An arginine in a loop just past the target's first helix is the landmark of this site, which runs along that helix and also takes in two residues near the C-terminus. The target is a fungal polysaccharide biosynthesis domain-containing protein, and the binder is a 69-residue helical minibinder. All structures and shifts in binding described here are computed, not measured.

Target sequence: MHHAETYFKLISSFDASKLRLTNIDDEILKDFEENFPEIDVLHLDEKHFKTPEAKEKWRVWINKYEKRVNEFNFGSLIRTDARDDYTEQNTMFGVRMQFYAIEIARNKKGLNDAVRKQ

Starting binder: SISPYDLSNTILSILEAVMEYEEEYGPISEKRFLKIAKEEIDYFRSKGVIINKKDYDKIAKIAWKAVNN

Backbone model:
């Protein structure tokens, strides 16, 4: 399983704003922004993911995608700060739908340009 | 031409296949990379993804740059 590693190689070498991660990225992004306005995708705060209240909110949101997104609930590694690599200190364990929501938003906003190599 | 989702998905599939190859056999040559890329692209075409010859060149270029990142 190399999901995070292959994804990082791609965004560090290609214009991430041109990537589509699912067949419904626009819907996922809109839904995410409506339900999680408290989350700053440039630099994630673990309280919005790891408290009991956050976990329940995410669980309900993630399960909406069960029959629409392949691997919707797989374990996924998520960079905490969009400007840094997948280091131990910059990696949070989450769920694939969380990864998609965050990375679609990061790509749309150009935030992954920070890790792009020439 | 290839859709943006199919482009991303095809490239990521190639990168995973290359990573698996390199774990077993060491650093990949460009010749071997192009063979793996073609095999992955042909697989997606067999599943109905529209990938023309211009798309082939685009996919291979992006994937190869990512491999050498």
């Amino acid at each position: 399983m190399h999901h995070a590693e292959t994804y990082f190689k791609l965004i560090s070498s290609f214009d991430a704003s041109k990537l589509r991660l699912t067949n419904i990225d626009d819907e996922i992004l809109k839904d995410f922004e409506e339900n999680f306005p408290e989350i700053d995708v440039l630099h994630l705060d673990e309280k919005h993911f790891k408290t009991p209240e956050a976990k329940e909110k995410w669980r309900v949101w993630i399960n909406k995608y069960e029959k629409r997104v392949n691997e919707f609930n797989f374990g996924s590694l998520i960079r905490t700060d969009a400007r840094d690599d997948y280091t131990e200190q910059n990696t949070m364990f989450g769920v694939r739908m969380q990864f998609y929501a965050i990375e679609i938003a990061r790509n749309k906003k150009g935030l992954n340009d920070a890790v792009r190599k020439q | 031409s290839i859709s943006p989702y199919d482009l991303s998905n095809t490239i990521l599939s190639i990168l995973e296949a290359v990573m698996e190859y390199e774990e077993e056999y060491g650093p990949i040559s460009e010749k071997r990379f192009l063979k793996i890329a073609k095999e992955e692209i042909d697989y997606f075409r067999s599943k109905g993804v529209i990938i023309n010859k211009k798309d082939y060149d685009k996919i291979a270029k992006i994937a190869w740059k990512a491999v050498n990142n």

At the start, the binder's helix 1 makes most of the contacts. Its Pro4, Tyr5 and Ser8 meet the target loop around Arg20, while its Ile11, Leu12, Leu15, Met19 and Glu23 follow the target helix from Leu10 back to His2. Helix 3 and the terminal Asn69 cover a neighbouring patch. Each candidate is made from the baseline, the best design so far, and compared with it.

If the binder undergoes Y5H/L15M, its complex with the target is predicted to form less readily. Binder Tyr5 lies against target Arg20, Leu21, Thr22 and Asn23, and the smaller histidine gives up Leu21. Met15 reaches beyond target Thr6 to Lys9 and Leu10, while binder Met19 loses target His2. Thinner coverage of the loop may be the cost, but the two changes cannot be separated.

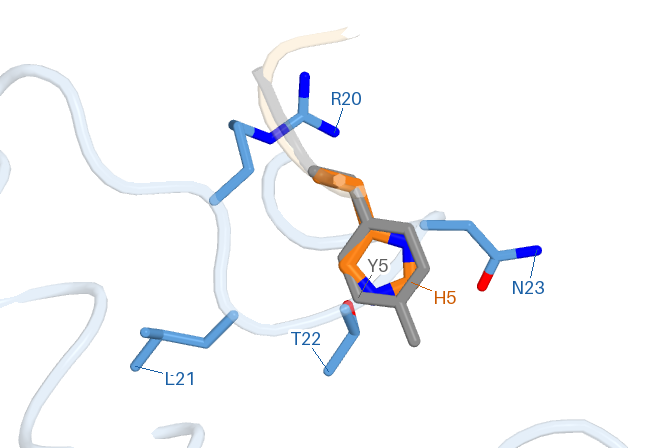
Y5H beside target Arg20 to Asn23, with the old side chain gray, the new one orange and target residues blue. The close-ups each come from a single predicted structure, whose polar contacts are dashed; the text follows the consensus of the predictions, so the two can differ.

The N9Q/K53Q mutant shows greatly enhanced binding in the model. Binder Asn9, in helix 1, has no lasting contact, whereas glutamine, one methylene longer, hydrogen-bonds to the backbone of target Leu21. Position 53 in helix 3 makes no consistent contact before or after. The new bond is the likelier explanation, though neither change is tested alone. Both are carried into the baseline.

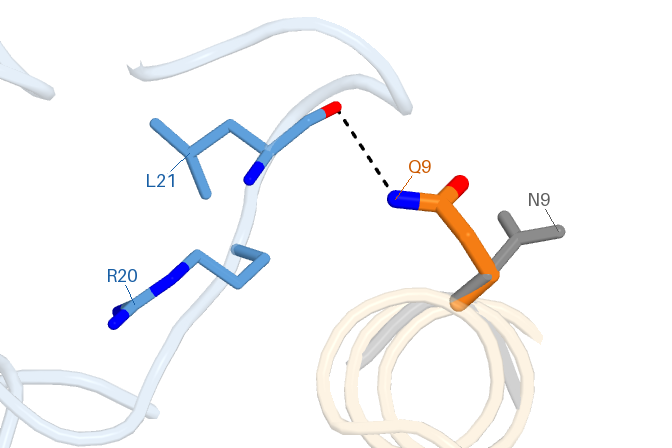
N9Q with target Arg20 and Leu21.

Once S8H is made, the predicted interaction is severely undermined. Histidine keeps the serine's hydrogen bond to the target Arg20 backbone and adds packing against Phe14 and Leu19. However, binder Gln9 loses its bond to target Leu21, and binder Leu15 loses the contact it has with target Leu10 in this baseline. The ring probably needs more room than a closely seated helix allows.

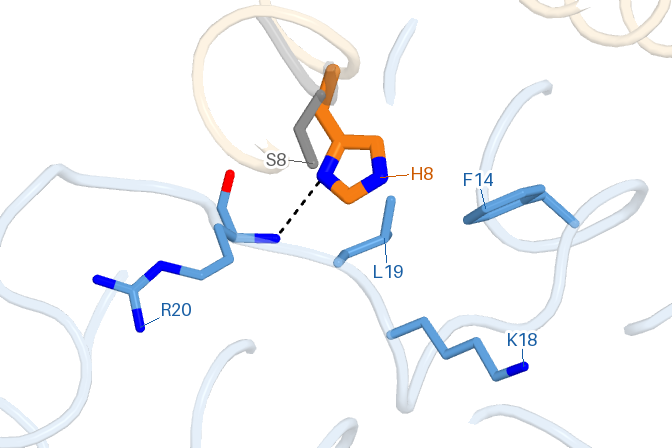
S8H with target Phe14, Lys18, Leu19 and Arg20.

For E16W, computed binding is much lower. Glu16 in binder helix 1 rests against target His2, and tryptophan extends that contact to His3 and Thr6. Meanwhile, binder Pro4 comes off target Arg20 and binder Met19 off target Lys9. Losses so far apart suggest that the bulky indole shifts the whole helix.

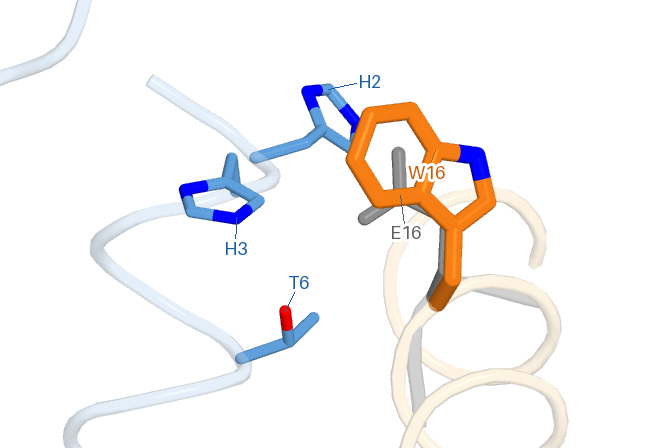
E16W with target His2, His3 and Thr6.

Against the baseline, Y5N is predicted to bind far more weakly. Of the target stretch from Arg20 to Asn23 that the tyrosine covers, asparagine retains only Asn23, and binder Pro4 also parts from Arg20. A short amide apparently cannot replace a broad aromatic face laid across the loop.

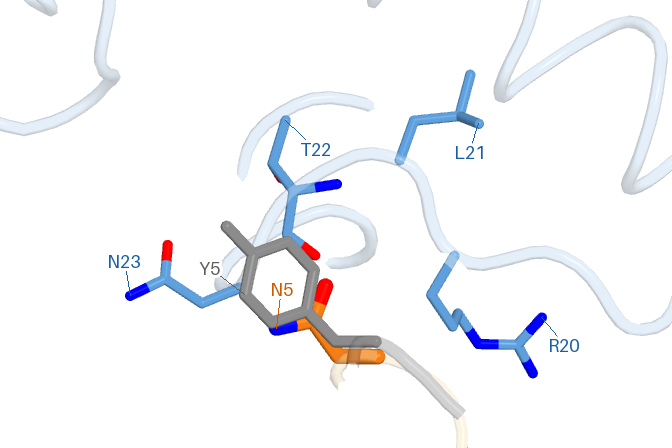
Y5N with target Arg20, Leu21, Thr22 and Asn23.

Modelled engagement of the target by the Y5W/E20Q variant wanes. Tryptophan touches the same loop residues as tyrosine, but binder Pro4 loses target Arg20 and binder Gln9 its bond to target Leu21. Further along helix 1, Glu20 only grazes target His2, and Gln20 makes no stable contact. The larger ring may displace its neighbours, although the lost charge could also matter.

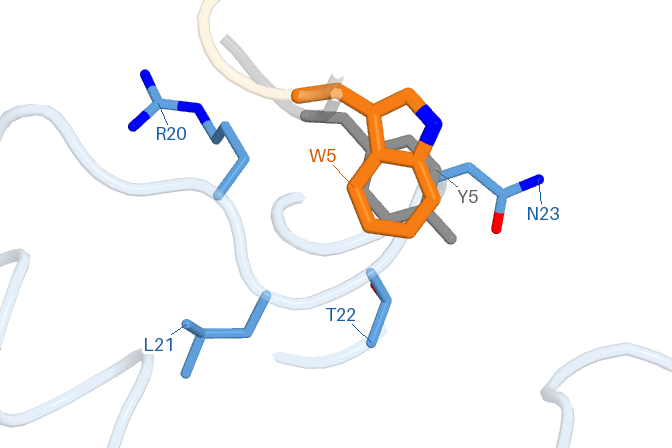
Y5W with target Arg20, Leu21, Thr22 and Asn23.

If the binder takes on Y5N/N69G, the complex is expected to form far less readily. In the baseline, binder Tyr5 covers the target loop, while Asn69 hydrogen-bonds to target Ser12 and leans on Ser13 and Lys117. The candidate cannot be placed reliably, so its contacts are unknown. Y5N is already very costly alone, which leaves the share of N69G unclear.

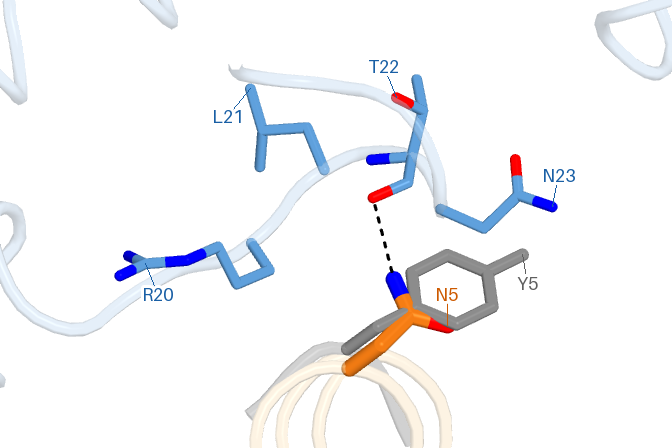
Y5N, from Y5N/N69G, with target Arg20 to Asn23.

The E23P/A66L mutant has sharply diminished predicted binding. The changes replace binder Glu23, which hydrogen-bonds to target His2, and Ala66 in helix 3, which sits against target Lys9. No trustworthy arrangement of the complex emerges, so contacts cannot explain the result. Proline may distort helix 1, leucine may crowd a spot that suits alanine, or both.

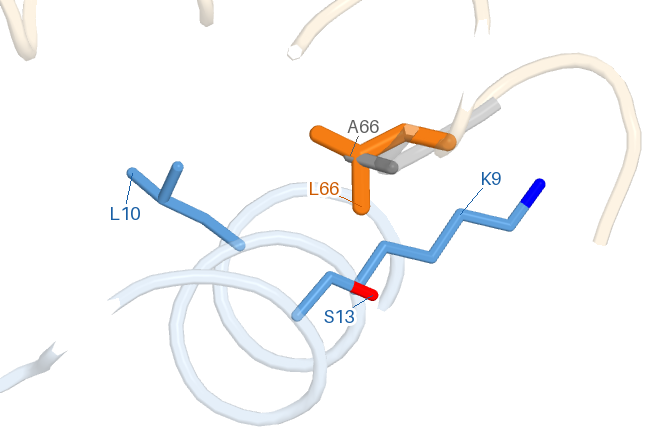
A66L with target Lys9, Leu10 and Ser13.

Once L15G is made, the modelled interaction is badly undermined. Binder Leu15 nestles against target Thr6 and Leu10, whereas glycine only brushes Thr6. Binder Gln9 and Asn69 lose hydrogen bonds to target Leu21 and Ser12, and binder Glu16 leaves target His2. Removing a central hydrophobic side chain, and making the helix more flexible with it, plausibly loosens the whole interface.

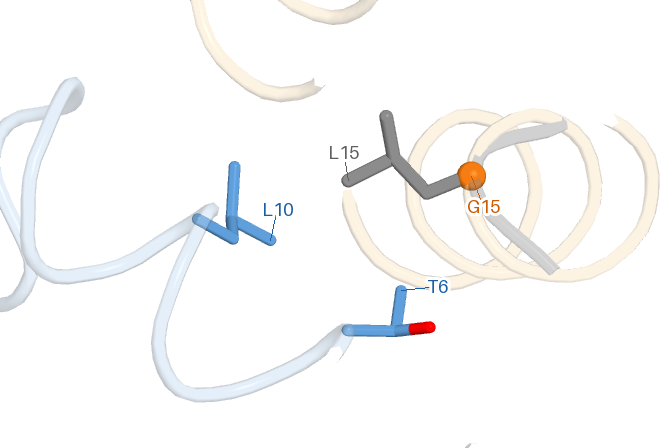
L15G with target Thr6 and Leu10.

For E23G, predicted binding holds about steady. The binder loses both its hydrogen bond and its packing from this position to target His2, with no other contact affected. A polar contact at the rim competes with water and may be worth little. The baseline keeps Glu23.

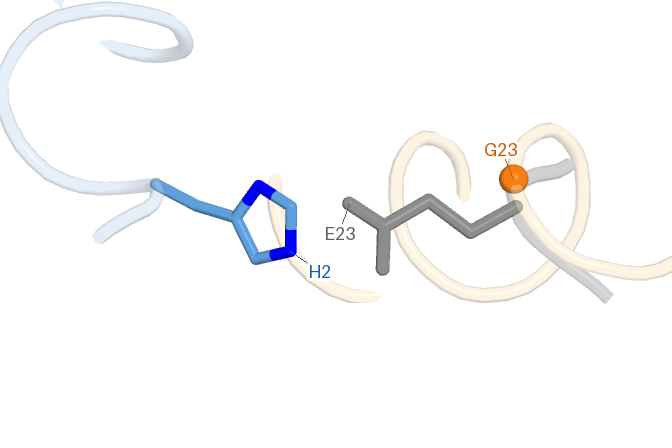
E23G with target His2.

Compared with the baseline, L15F/A66P is far weaker in computed binding. Binder Phe15 adds target Lys9 to Thr6 and Leu10, and binder Pro66 adds target Ser13 to Lys9. At the loop, however, binder Ser8 and Gln9 lose their hydrogen bonds to the target backbone, and Pro4 loses target Arg20. Either the larger ring or a proline in helix 3 could be tilting the binder away.

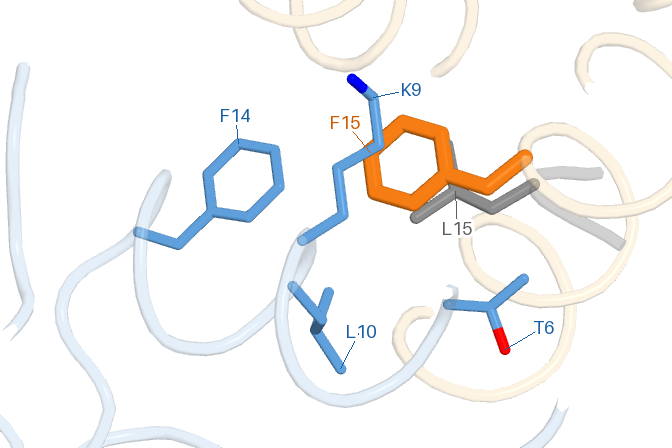
L15F with target Thr6, Lys9, Leu10 and Phe14.

Engagement of the target by the S8T variant is predicted to intensify. Threonine preserves the hydrogen bond to the target Arg20 backbone and adds packing against Leu19 and Arg20, with nothing lost elsewhere. Its extra methyl group seems to fill a small space while leaving the hydroxyl in place. Thr8 joins Gln9 and Gln53 in the baseline.

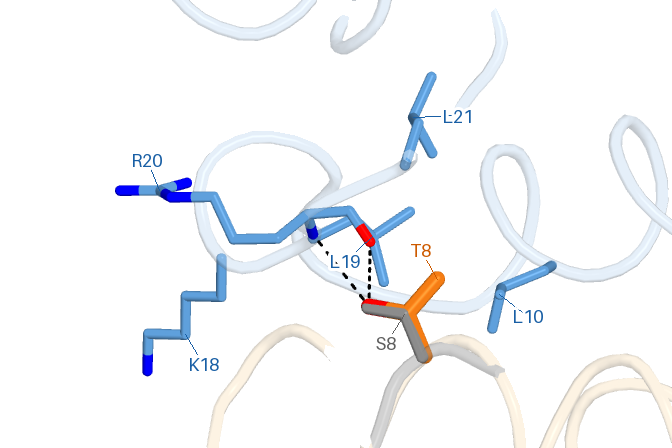
S8T with target Leu10 and Lys18 to Leu21.

If the binder undergoes T8Y, the modelled complex forms much less readily. Tyrosine reaches target Tyr7, Leu10 and Leu21 as well as Leu19 and Arg20, but forfeits the backbone hydrogen bond. Binder Gln9 loses its bond too, and binder Leu12 and Leu15 both lift off target Leu10. As with histidine, a large ring here appears to wedge the surfaces apart.

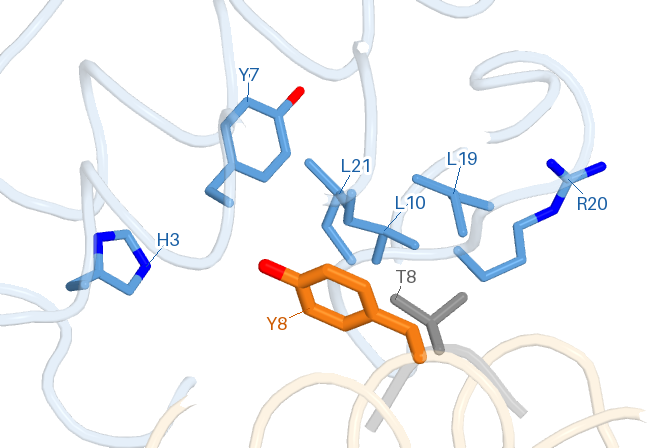
T8Y with target His3, Tyr7, Leu10 and Leu19 to Leu21.

In the N69T mutant, predicted binding is essentially preserved. At the binder's C-terminus, threonine trades the hydrogen bonds to target Ser12 for simple packing and stays against Ser13 and Lys117. Those bonds seem to be dispensable, or else the packing makes up for them. The baseline retains Asn69.

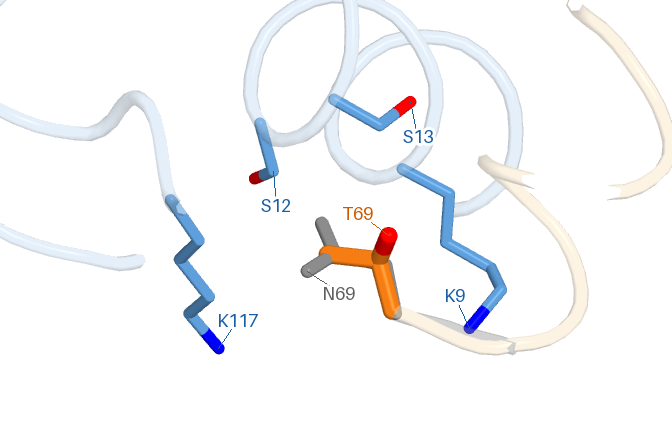
N69T with target Lys9, Ser12, Ser13 and Lys117.

Once E23D is made, the computed interaction stays much as in the baseline. The shorter acid still hydrogen-bonds to target His2 but no longer packs against it. Together with E23G, this suggests that the side chain at binder position 23 contributes little. The change is not carried forward.

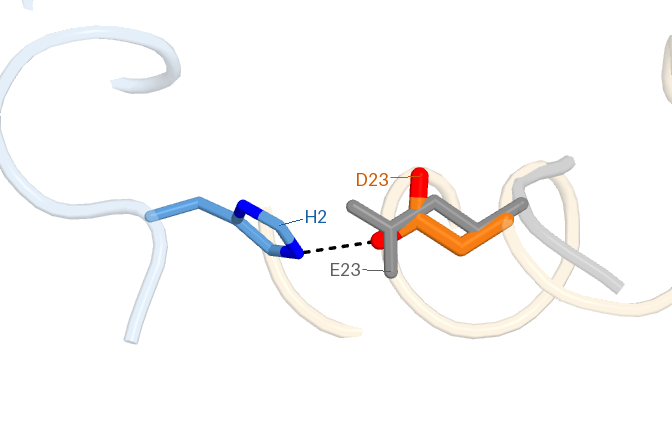
E23D with target His2.

For T8V, binding is predicted to be far lower. Valine has nearly the shape of threonine but no hydroxyl, so it keeps target Leu19 and loses both the bond and the packing at Arg20. Binder Tyr5 also loses Arg20, Gln9 its bond to target Leu21, and Leu15 its contact with target Leu10. With size held nearly constant, the result points to the hydroxyl as an anchor on the loop.

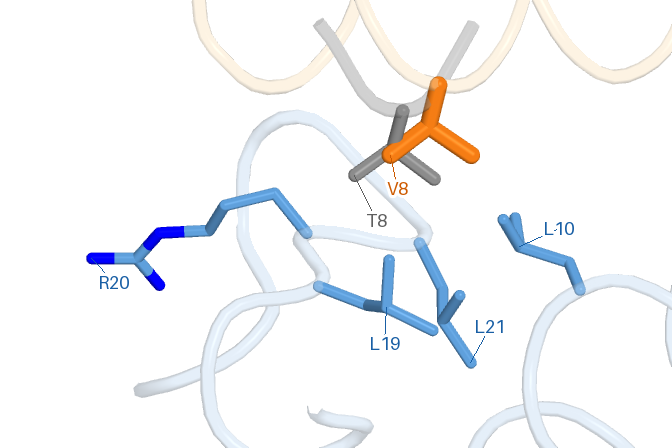
T8V with target Leu10, Leu19, Arg20 and Leu21.

The best design overall is S8T/N9Q/K53Q, which has a confidently modelled interface and is predicted to bind far better than the start.

Final binder: SISPYDLTQTILSILEAVMEYEEEYGPISEKRFLKIAKEEIDYFRSKGVIINQKDYDKIAKIAWKAVNN

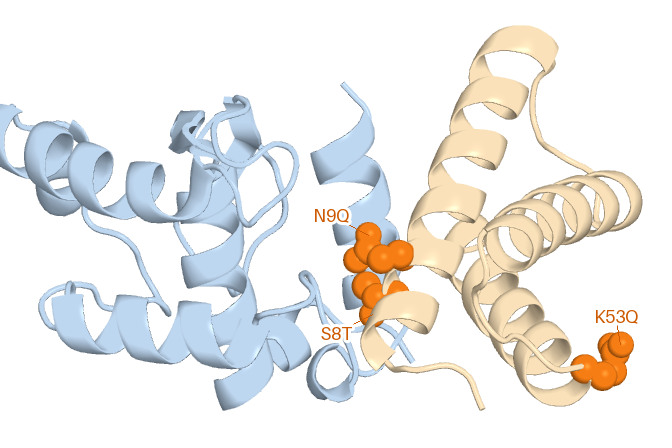
The final complex, with the target pale blue, the binder pale orange and the side chains that differ from the start as orange spheres.

The predictions favour a binder that hydrogen-bonds to the backbone of the target loop while lying close along the first helix. At the loop, they prefer a small hydroxyl-bearing residue at binder position 8, threonine over serine, and a tyrosine at position 5 spanning target Arg20 to Asn23. Glutamine at position 9 reaches target Leu21, though its benefit is seen only together with K53Q. Along the target helix, binder Ile11, Leu12, Leu15 and Met19 supply hydrophobic packing around Thr6 and Leu10. Of these only position 15 is varied, and no candidate that replaces its leucine does as well. Binder positions 23 and 69 appear more forgiving and can each give up hydrogen bonding at little predicted cost.

The predictions disfavour rings or loss of the hydroxyl at binder position 8, asparagine at 5, glycine at 15 and tryptophan at 16. Both candidates with a new proline in a helix also fare poorly, though each carries a second change. Extra contacts from a bulky side chain do not pay off here when they come at the expense of the hold on the loop.